Side-chain replacements in a nanobody against a TetR-like protein

Target, a tetracycline repressor-like C-terminal domain-containing protein from Cytophagales: MRALIKEQPTAGSKLRAVVRFFETYVDSPIIQGGCPILNVAIEADDSNPALREEAAKTLHMIQSSLMHILERGIQMGQLKEGIDTEFYATLIIASLEGGIMMSKVRNSNDDMKKVIRHLEMVISSLER

Starting nanobody: EVQLVESGGGLVQAGGSLRLSCVASGINLGFHFTAWYRQPPGNERDWVATIFAGGTKYADSVKGRFTVSRDNAKNTLYLQMNSLEPEDTATYYCWDLLEDIWGQGTLVTVSS

In silico complex, binder last:
């Protein structure tokens, strides 16, 4: 058998891949909405319920994916026991969305890099 | 059972184009963190492109030539490869981060 090329991914490495995806947000072309949560959340209001509903579905999917990574990490002994997975999924999403907003306003990745550095410290604190 | 199945590989002349498909079953890709990797003959698997939450990222070697996209109605990830070069010769794999699952690969050969 040829050696598996991918590394054995851990919950920590998956979470880091997710947050690092946004490191160069300003430099990346936004493909069909870019960050669908932030763009839609700013534009969504009571006068556009279909748009708000799509944003809520997207938020739910992203939150569930992060919680799944965390839950699997706990089950596999990679992350500490007793982690509130919804809390940290919410923290990660909110932090990344804040970094996206600041990146768009300043046309710079500097703020997002700080957000990602902090999130990586949080991820490290969750690892067993 | 969750599966990813790549297709669309083949032999193509340098400068040509191919479109690869990765069909998922047993999961809905939705906005999953999904990526294309490639393994050149005799080499390790290299990252090519990622799609996540409506955003995309590309390896420097393929920027401007390759485009990753997703059709959620067909539960399919695509890689459009243009301006192919012999260095693009590889087995191409799709990967889903959440399920940590790979497809079996599709071979692309670019002749000079």
């Amino acid at each position: 058998m040829r050696a598996l090329i991918k590394e054995q991914p851990t919950a920590g490495s998956k979470l880091r891949a997710v947050v690092r995806f946004f490191e160069t947000y300003v430099d990346s072309p936004i493909i069909q909405g870019g960050c669908p949560i932030l763009n839609v959340a700013i534009e969504a209001d009571d006068s556009n319920p279909a748009l708000r509903e799509e944003a809520a579905k997207t938020l739910h999917m992203i939150q569930s994916s992060l919680m799944h990574i965390l839950e699997r990490g706990i089950q596999m002994g990679q992350l500490k026991e007793g982690i509130d997975t919804e809390f940290y999924a919410t923290l990660i999403i909110a932090s990344l969305e804040g970094g996206i907003m600041m990146s768009k306003v300043r046309n710079s990745n500097d703020d997002m890099k700080k957000v990602i550095r902090h999130l990586e410290m949080v991820i490290s604190s969750l690892e067993r | 059972e969750v599966q990813l199945v790549e297709s669309g590989g083949g032999l193509v002349q340098a400068g040509g184009s191919l479109r690869l498909s990765c069909v998922a079953s047993g999961i809905n890709l939705g906005f999953h963190f999904t990526a294309w990797y490639r393994q050149p003959p005799g080499n390790e698997r290299d990252w090519v492109a990622t799609i996540f939450a409506g955003g995309t990222k590309y390896a420097d070697s393929v920027k401007g030539r390759f485009t990753v996209s997703r059709d959620n109605a067909k539960n399919t990830l695509y890689l459009q490869m243009n301006s192919l070069e012999p260095e693009d010769t590889a087995t191409y794999y799709c990967w889903d981060l959440l399920e940590d699952i790979w497809g079996q690969g599709t071979l692309v050969t670019v002749s000079s």

The site is mostly helical. It includes target Lys14, Val18, Phe21 and Phe22, a stretch from Thr58 to Ile69, and loop residues between Ser28 and Cys35. Both chains are numbered sequentially, without an antibody numbering scheme. All structures and outcomes here are computed predictions, untested by experiment. Each mutant is built on and compared with the template, the best design so far. Replacements are always in the nanobody.

1. What does Asp100Glu do in CDR3, where the aspartate forms a salt bridge with target Lys6 and touches Pro9 and Lys14? It is predicted to be neutral, and the template stays. Glutamate pairs with Lys14 instead, so one salt bridge probably compensates for the other.

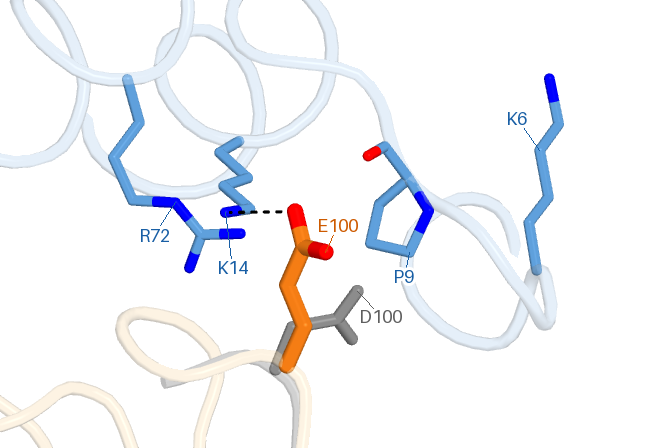
Asp100Glu near target Lys6, Pro9 and Lys14, with the old side chain gray, the new one orange and target residues blue. The close-ups each come from a single predicted structure, whose polar contacts are dashed; the discussion ignores those that don't recur across predictions.

2. How does Leu97Trp fare, given that this CDR3 leucine lies against target Lys14 and hydrogen-bonds to it through its backbone? Affinity is expected to fall sharply, so leucine stays. The mutant has no reliable docked structure; the indole may be too bulky here.

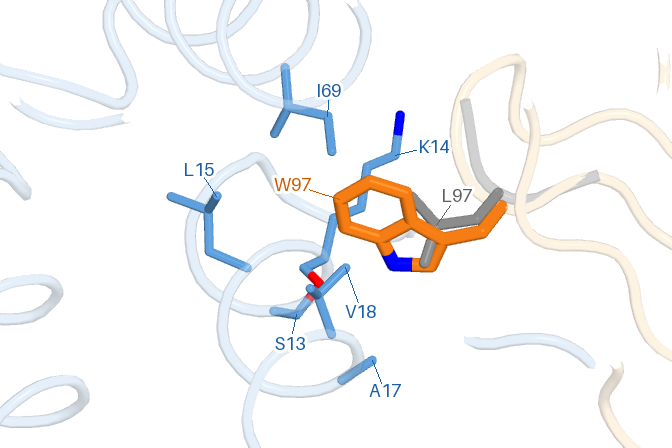
Leu97Trp overlaid on the template's pose, near target Lys14, Ala17 and Val18.

3. What follows from Phe33Leu + Phe52Val + Gly55Arg? Both phenylalanines contact target Val18 and Phe21, with Phe33 also reaching Ala17 and Phe52 reaching Phe22, while Gly55 grazes Phe21 and Gly34. The set is predicted to be deleterious and is dropped. Its placement is uncertain, and either lost aromatic surface or the added charge could be responsible.

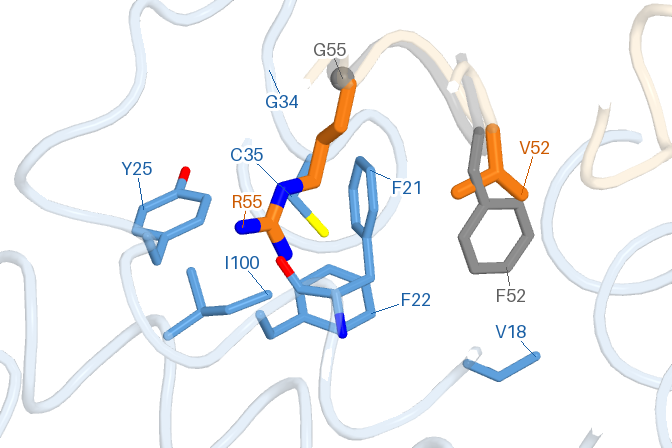
Gly55Arg and Phe52Val overlaid on the template's pose, near target Val18, Phe21, Phe22 and Tyr25.

4. What about Thr50Trp + Phe52Val + Leu98Lys? Thr50 touches target Phe21, Phe52 covers Val18, Phe21 and Phe22, and Leu98 meets Ser65, His68 and Ile69. A large loss of affinity is expected, and the template stands. No dependable complex emerges, and the three effects cannot be separated, though Phe52Val recurs from mutant 3.

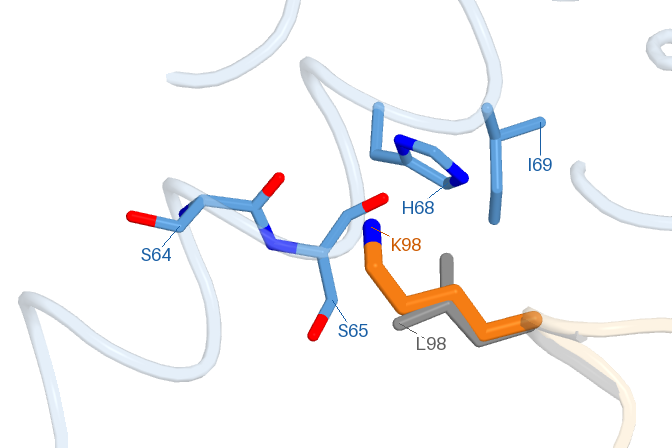
Leu98Lys overlaid on the template's pose, near target Ser65, His68 and Ile69.

5. What happens with Gly30Asn + Ala53Arg + Thr56Gln? Gly30 has no lasting contact, Ala53 brushes target Gly34, Cys35 and Pro36, and Thr56 brushes Phe21, Ser28 and Ile31. The mutant is predicted to be strongly deleterious and is discarded. With no trustworthy pose, it is only a guess that larger polar groups crowd the interface.

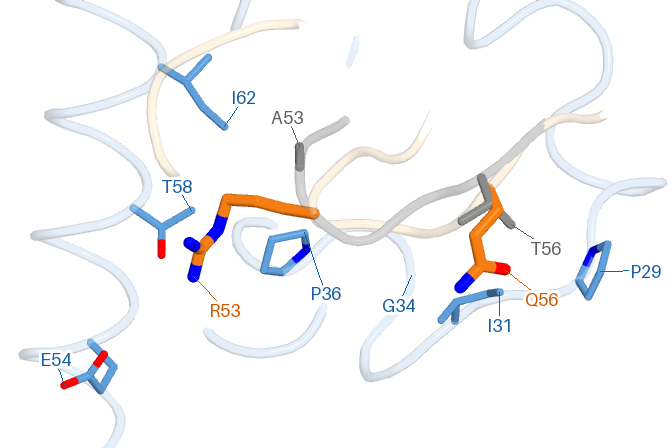
Ala53Arg and Thr56Gln overlaid on the template's pose, near target Pro29, Ile31, Pro36 and Ile62.

6. How does Leu97Phe affect the leucine's spot beside target Lys14? It is expected to reduce affinity greatly, so Leu97 remains. As with tryptophan, the docking is unresolved, suggesting that rigid rings fit here less well than a branched aliphatic chain.

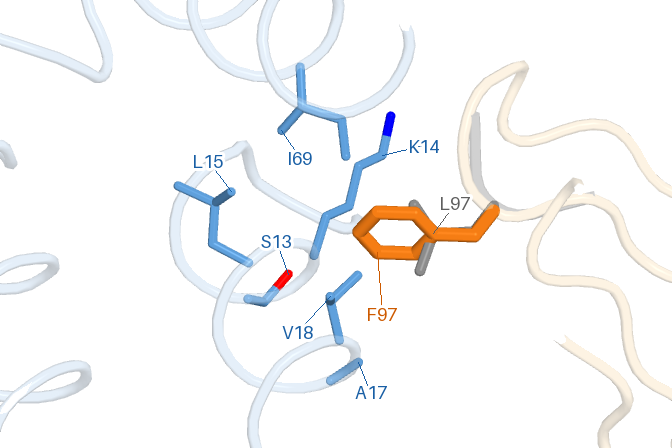
Leu97Phe overlaid on the template's pose, near target Lys14, Ala17 and Val18.

7. What comes of Gly55Ile, at a CDR2 glycine that only skims target Phe21 and Gly34? The replacement is expected to enhance affinity, and this mutant becomes the template. Isoleucine rests against target Phe21, Phe22 and Tyr25, probably burying aromatic surface that glycine leaves uncovered.

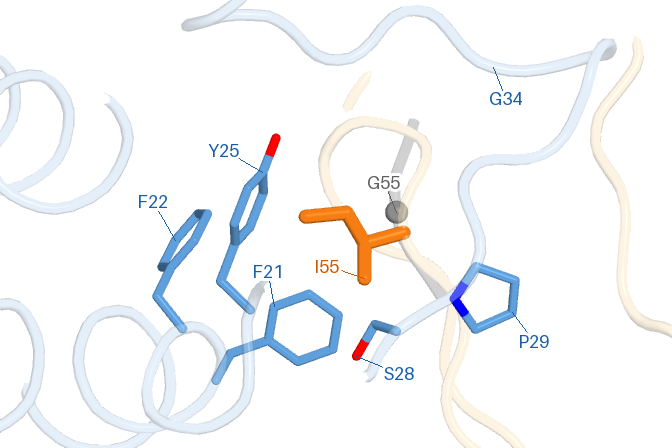
Gly55Ile near target Phe21, Phe22 and Tyr25.

8. What is the effect of Gly30Arg + Phe31Tyr + Leu97Ser? Gly30 lacks a stable partner, Phe31 touches target Thr58, and Leu97 now contacts Lys14 and Val18. The prediction is strongly deleterious, and none is kept. The nanobody cannot be placed reliably; losing the leucine's nonpolar surface is one possible cause, but it is not isolated.

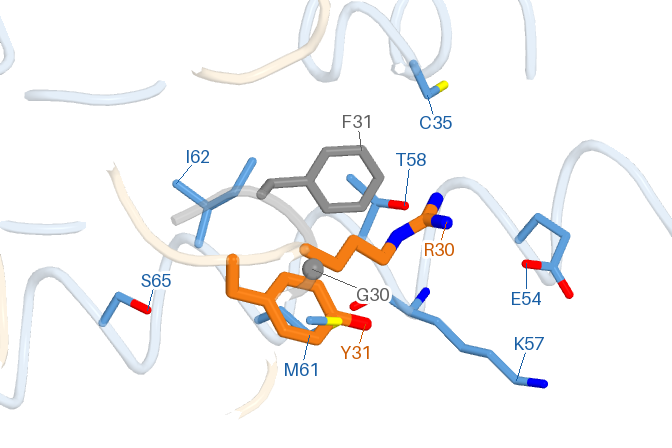
Phe31Tyr and Gly30Arg overlaid on the template's pose, near target Glu54, Thr58 and Met61.

9. What does Phe52Val do alone, where the ring meets target Val18, Phe21 and Phe22? Predicted affinity drops steeply, so Phe52 stays. Valine is probably too short to span this hydrophobic patch, and it may account for much of the loss in mutants 3 and 4.

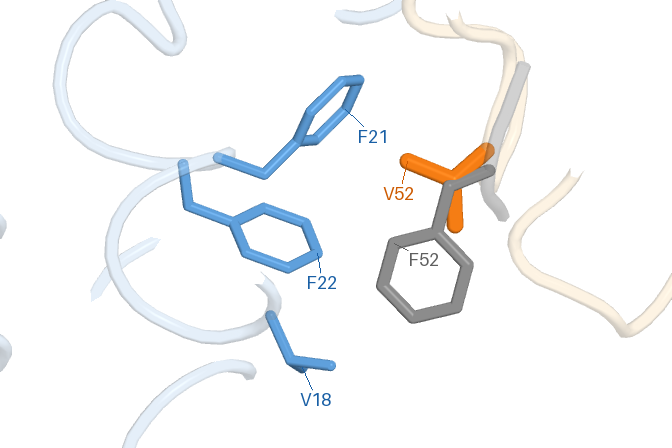
Phe52Val near target Val18, Phe21 and Phe22.

10. And Phe31Tyr alone, at the CDR1 ring touching target Thr58? It is predicted to be neutral and is not adopted. Tyrosine keeps Thr58 and adds Ile62, so the hydroxyl seems tolerated. This points toward the other replacements in mutant 8.

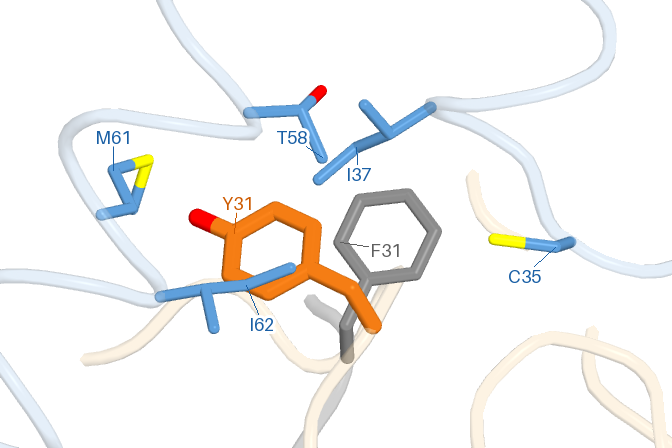
Phe31Tyr near target Thr58, Met61 and Ile62.

11. How does Ala53Val perform, when the alanine scarcely reaches target Pro36? It is predicted to be beneficial and joins the template. Valine contacts target Phe22, Pro36 and Ile62, and nanobody Phe31 also gains Pro36. Two extra methyl groups plausibly fill a small nonpolar gap.

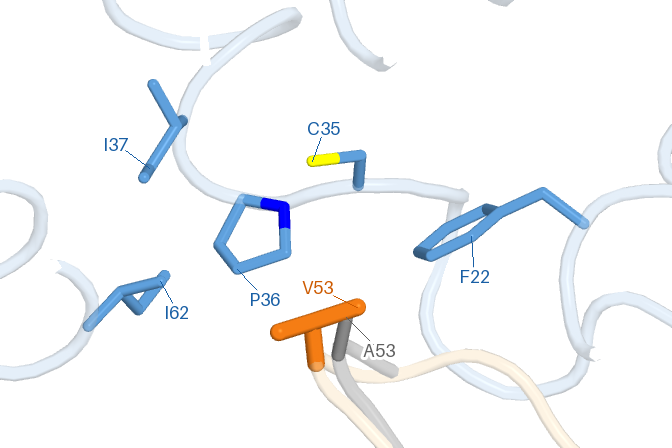
Ala53Val near target Phe22, Pro36 and Ile62.

12. What does Leu98Gln change, where leucine lies along target Ser65, His68 and Ile69? Expected affinity is about the same, and the template is retained. Glutamine gives up His68 and Ile69 but hydrogen-bonds to Ser65, apparently an even trade.

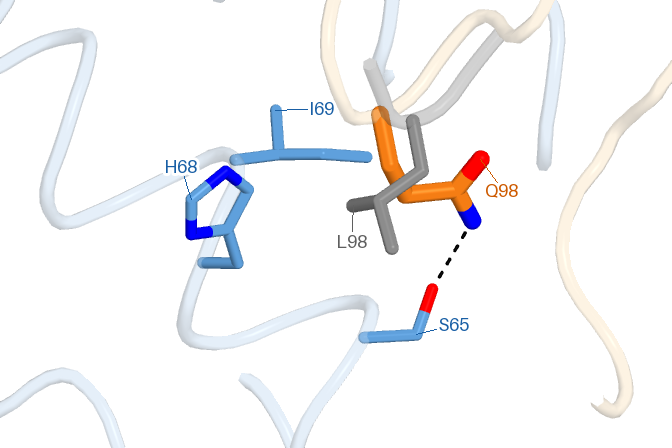
Leu98Gln near target Ser65, His68 and Ile69.

13. What happens when Phe52Asn replaces the ring on target Val18, Phe21 and Phe22? The mutant is predicted to be severely deleterious and is set aside. It yields no credible pose. With both a polar and a nonpolar smaller residue faring badly, the patch seems to need a large hydrophobic partner.

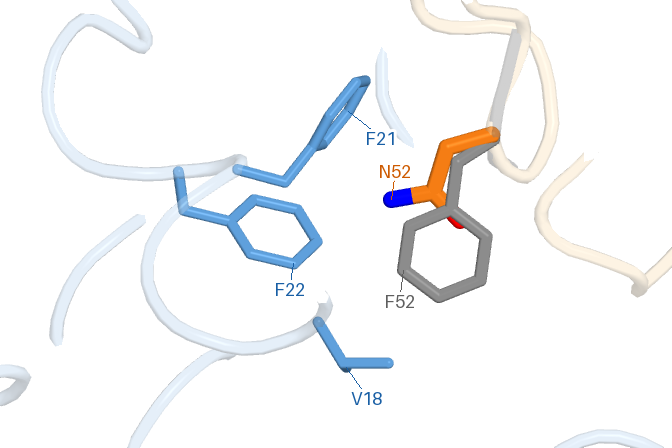
Phe52Asn overlaid on the template's pose, near target Val18, Phe21 and Phe22.

14. How does Phe31Tyr + Tyr58Phe + Leu98Phe compare? Phe31 touches target Pro36, Thr58 and Met61, Tyr58 has no persistent contact, and Leu98 meets Ser65, His68 and Ile69. The combination is expected to enhance affinity and becomes the template. Tyr31 keeps Thr58 and Met61, Phe58 grazes Pro29, Phe98 keeps Ser65 and Ile69, and nanobody Arg70 gains target Ile31. These contacts do not clearly explain the gain, and no single replacement can be credited.

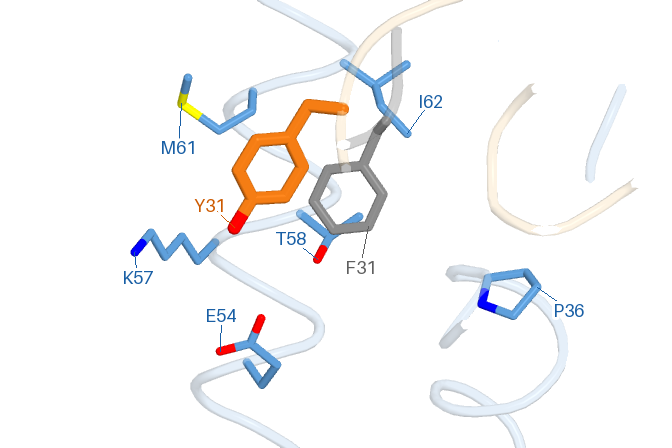
Phe31Tyr near target Glu54, Lys57, Thr58 and Met61.

15. What results from His32Ser + Ile51Leu + Thr56Leu? His32 has no regular partner, Ile51 touches target Ile31, and Thr56 makes backbone and side-chain hydrogen bonds to the backbone of target Pro29. The set is predicted to be beneficial, and all three are carried forward. Ser32 stays clear, Leu51 keeps Ile31, and nanobody Arg70 loses it. Leu56 retains the backbone bond and lies against Pro29 and Ile31. Better nonpolar coverage of this loop may help, though the replacements are not tested separately.

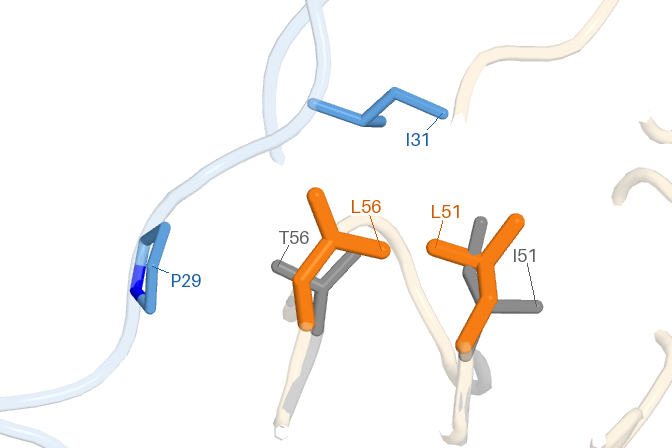
Thr56Leu and Ile51Leu near target Pro29 and Ile31.

16. Where does Leu56Val + Leu97Phe + Asp100Val lead? Leu56 sits on target Pro29 and Ile31, Leu97 on Lys14, and Asp100 on Pro9 and Lys14. Much lower affinity is expected, leaving the template unchanged. The binding mode is uncertain. Leu97Phe is the likeliest cause given mutant 6, but the others may contribute.

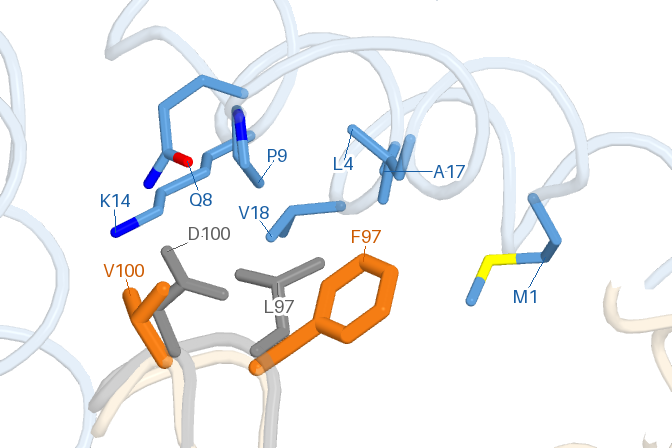
Leu97Phe and Asp100Val overlaid on the template's pose, near target Pro9, Lys14 and Val18.

17. What does Phe33Tyr do to a ring contacting target Met1, Ala17, Val18 and Phe21? The predicted effect is neutral, and Phe33 stays. Tyrosine loses Met1, and nanobody Phe52 loses target Ile62, but the ring keeps its other partners, which probably matter more.

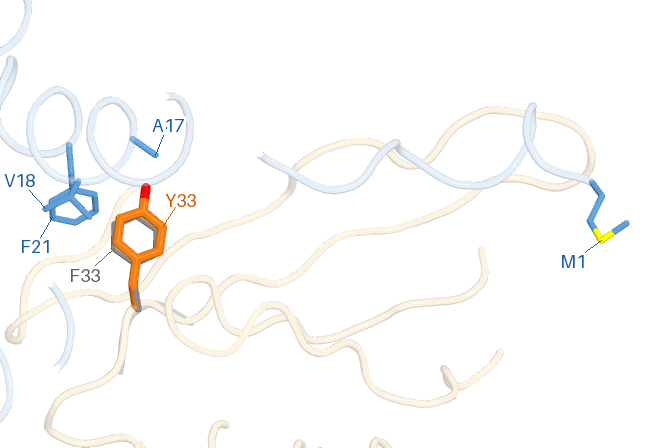
Phe33Tyr near target Met1, Ala17, Val18 and Phe21.

The best design is mutant 15, carrying Phe31Tyr + His32Ser + Ile51Leu + Ala53Val + Gly55Ile + Thr56Leu + Tyr58Phe + Leu98Phe. Its interface is modelled with confidence, and it is expected to bind far better than the starting nanobody.

Final nanobody: EVQLVESGGGLVQAGGSLRLSCVASGINLGYSFTAWYRQPPGNERDWVATLFVGILKFADSVKGRFTVSRDNAKNTLYLQMNSLEPEDTATYYCWDLFEDIWGQGTLVTVSS

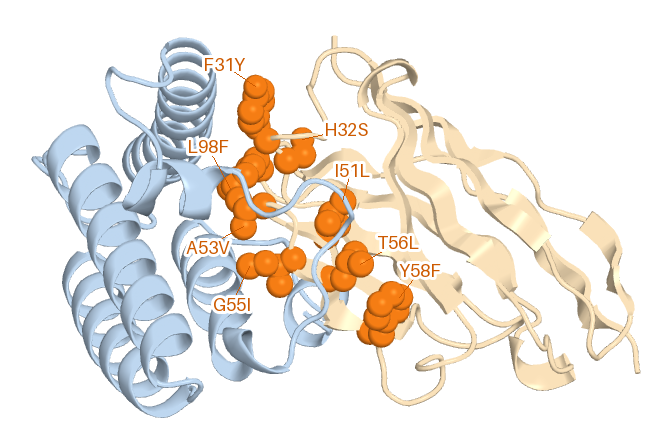
The final complex, with the target pale blue, the nanobody pale orange and side chains that differ from the start as orange spheres.

The predictions favor a binder that covers the target's hydrophobic patch at Val18, Phe21, Phe22 and Tyr25. That means phenylalanine at nanobody position 52, an aromatic ring at 33, and branched nonpolar residues at 53 and 55, the two individually demonstrated gains in the models. They also favor leucine at 97 beside target Lys14. Leucines at 51 and 56 suit the target's Pro29 and Ile31, although that evidence comes from a combined mutant.

The edges appear more permissive: nanobody position 31 accepts phenylalanine or tyrosine, 98 accepts leucine, glutamine or, in combination, phenylalanine, and 100 accepts either acidic residue near the target's lysines. The predictions most clearly disfavor small residues at 52 and aromatic rings at 97. Arginine at 30, 53 or 55 also calls for caution, though it appears only alongside other replacements.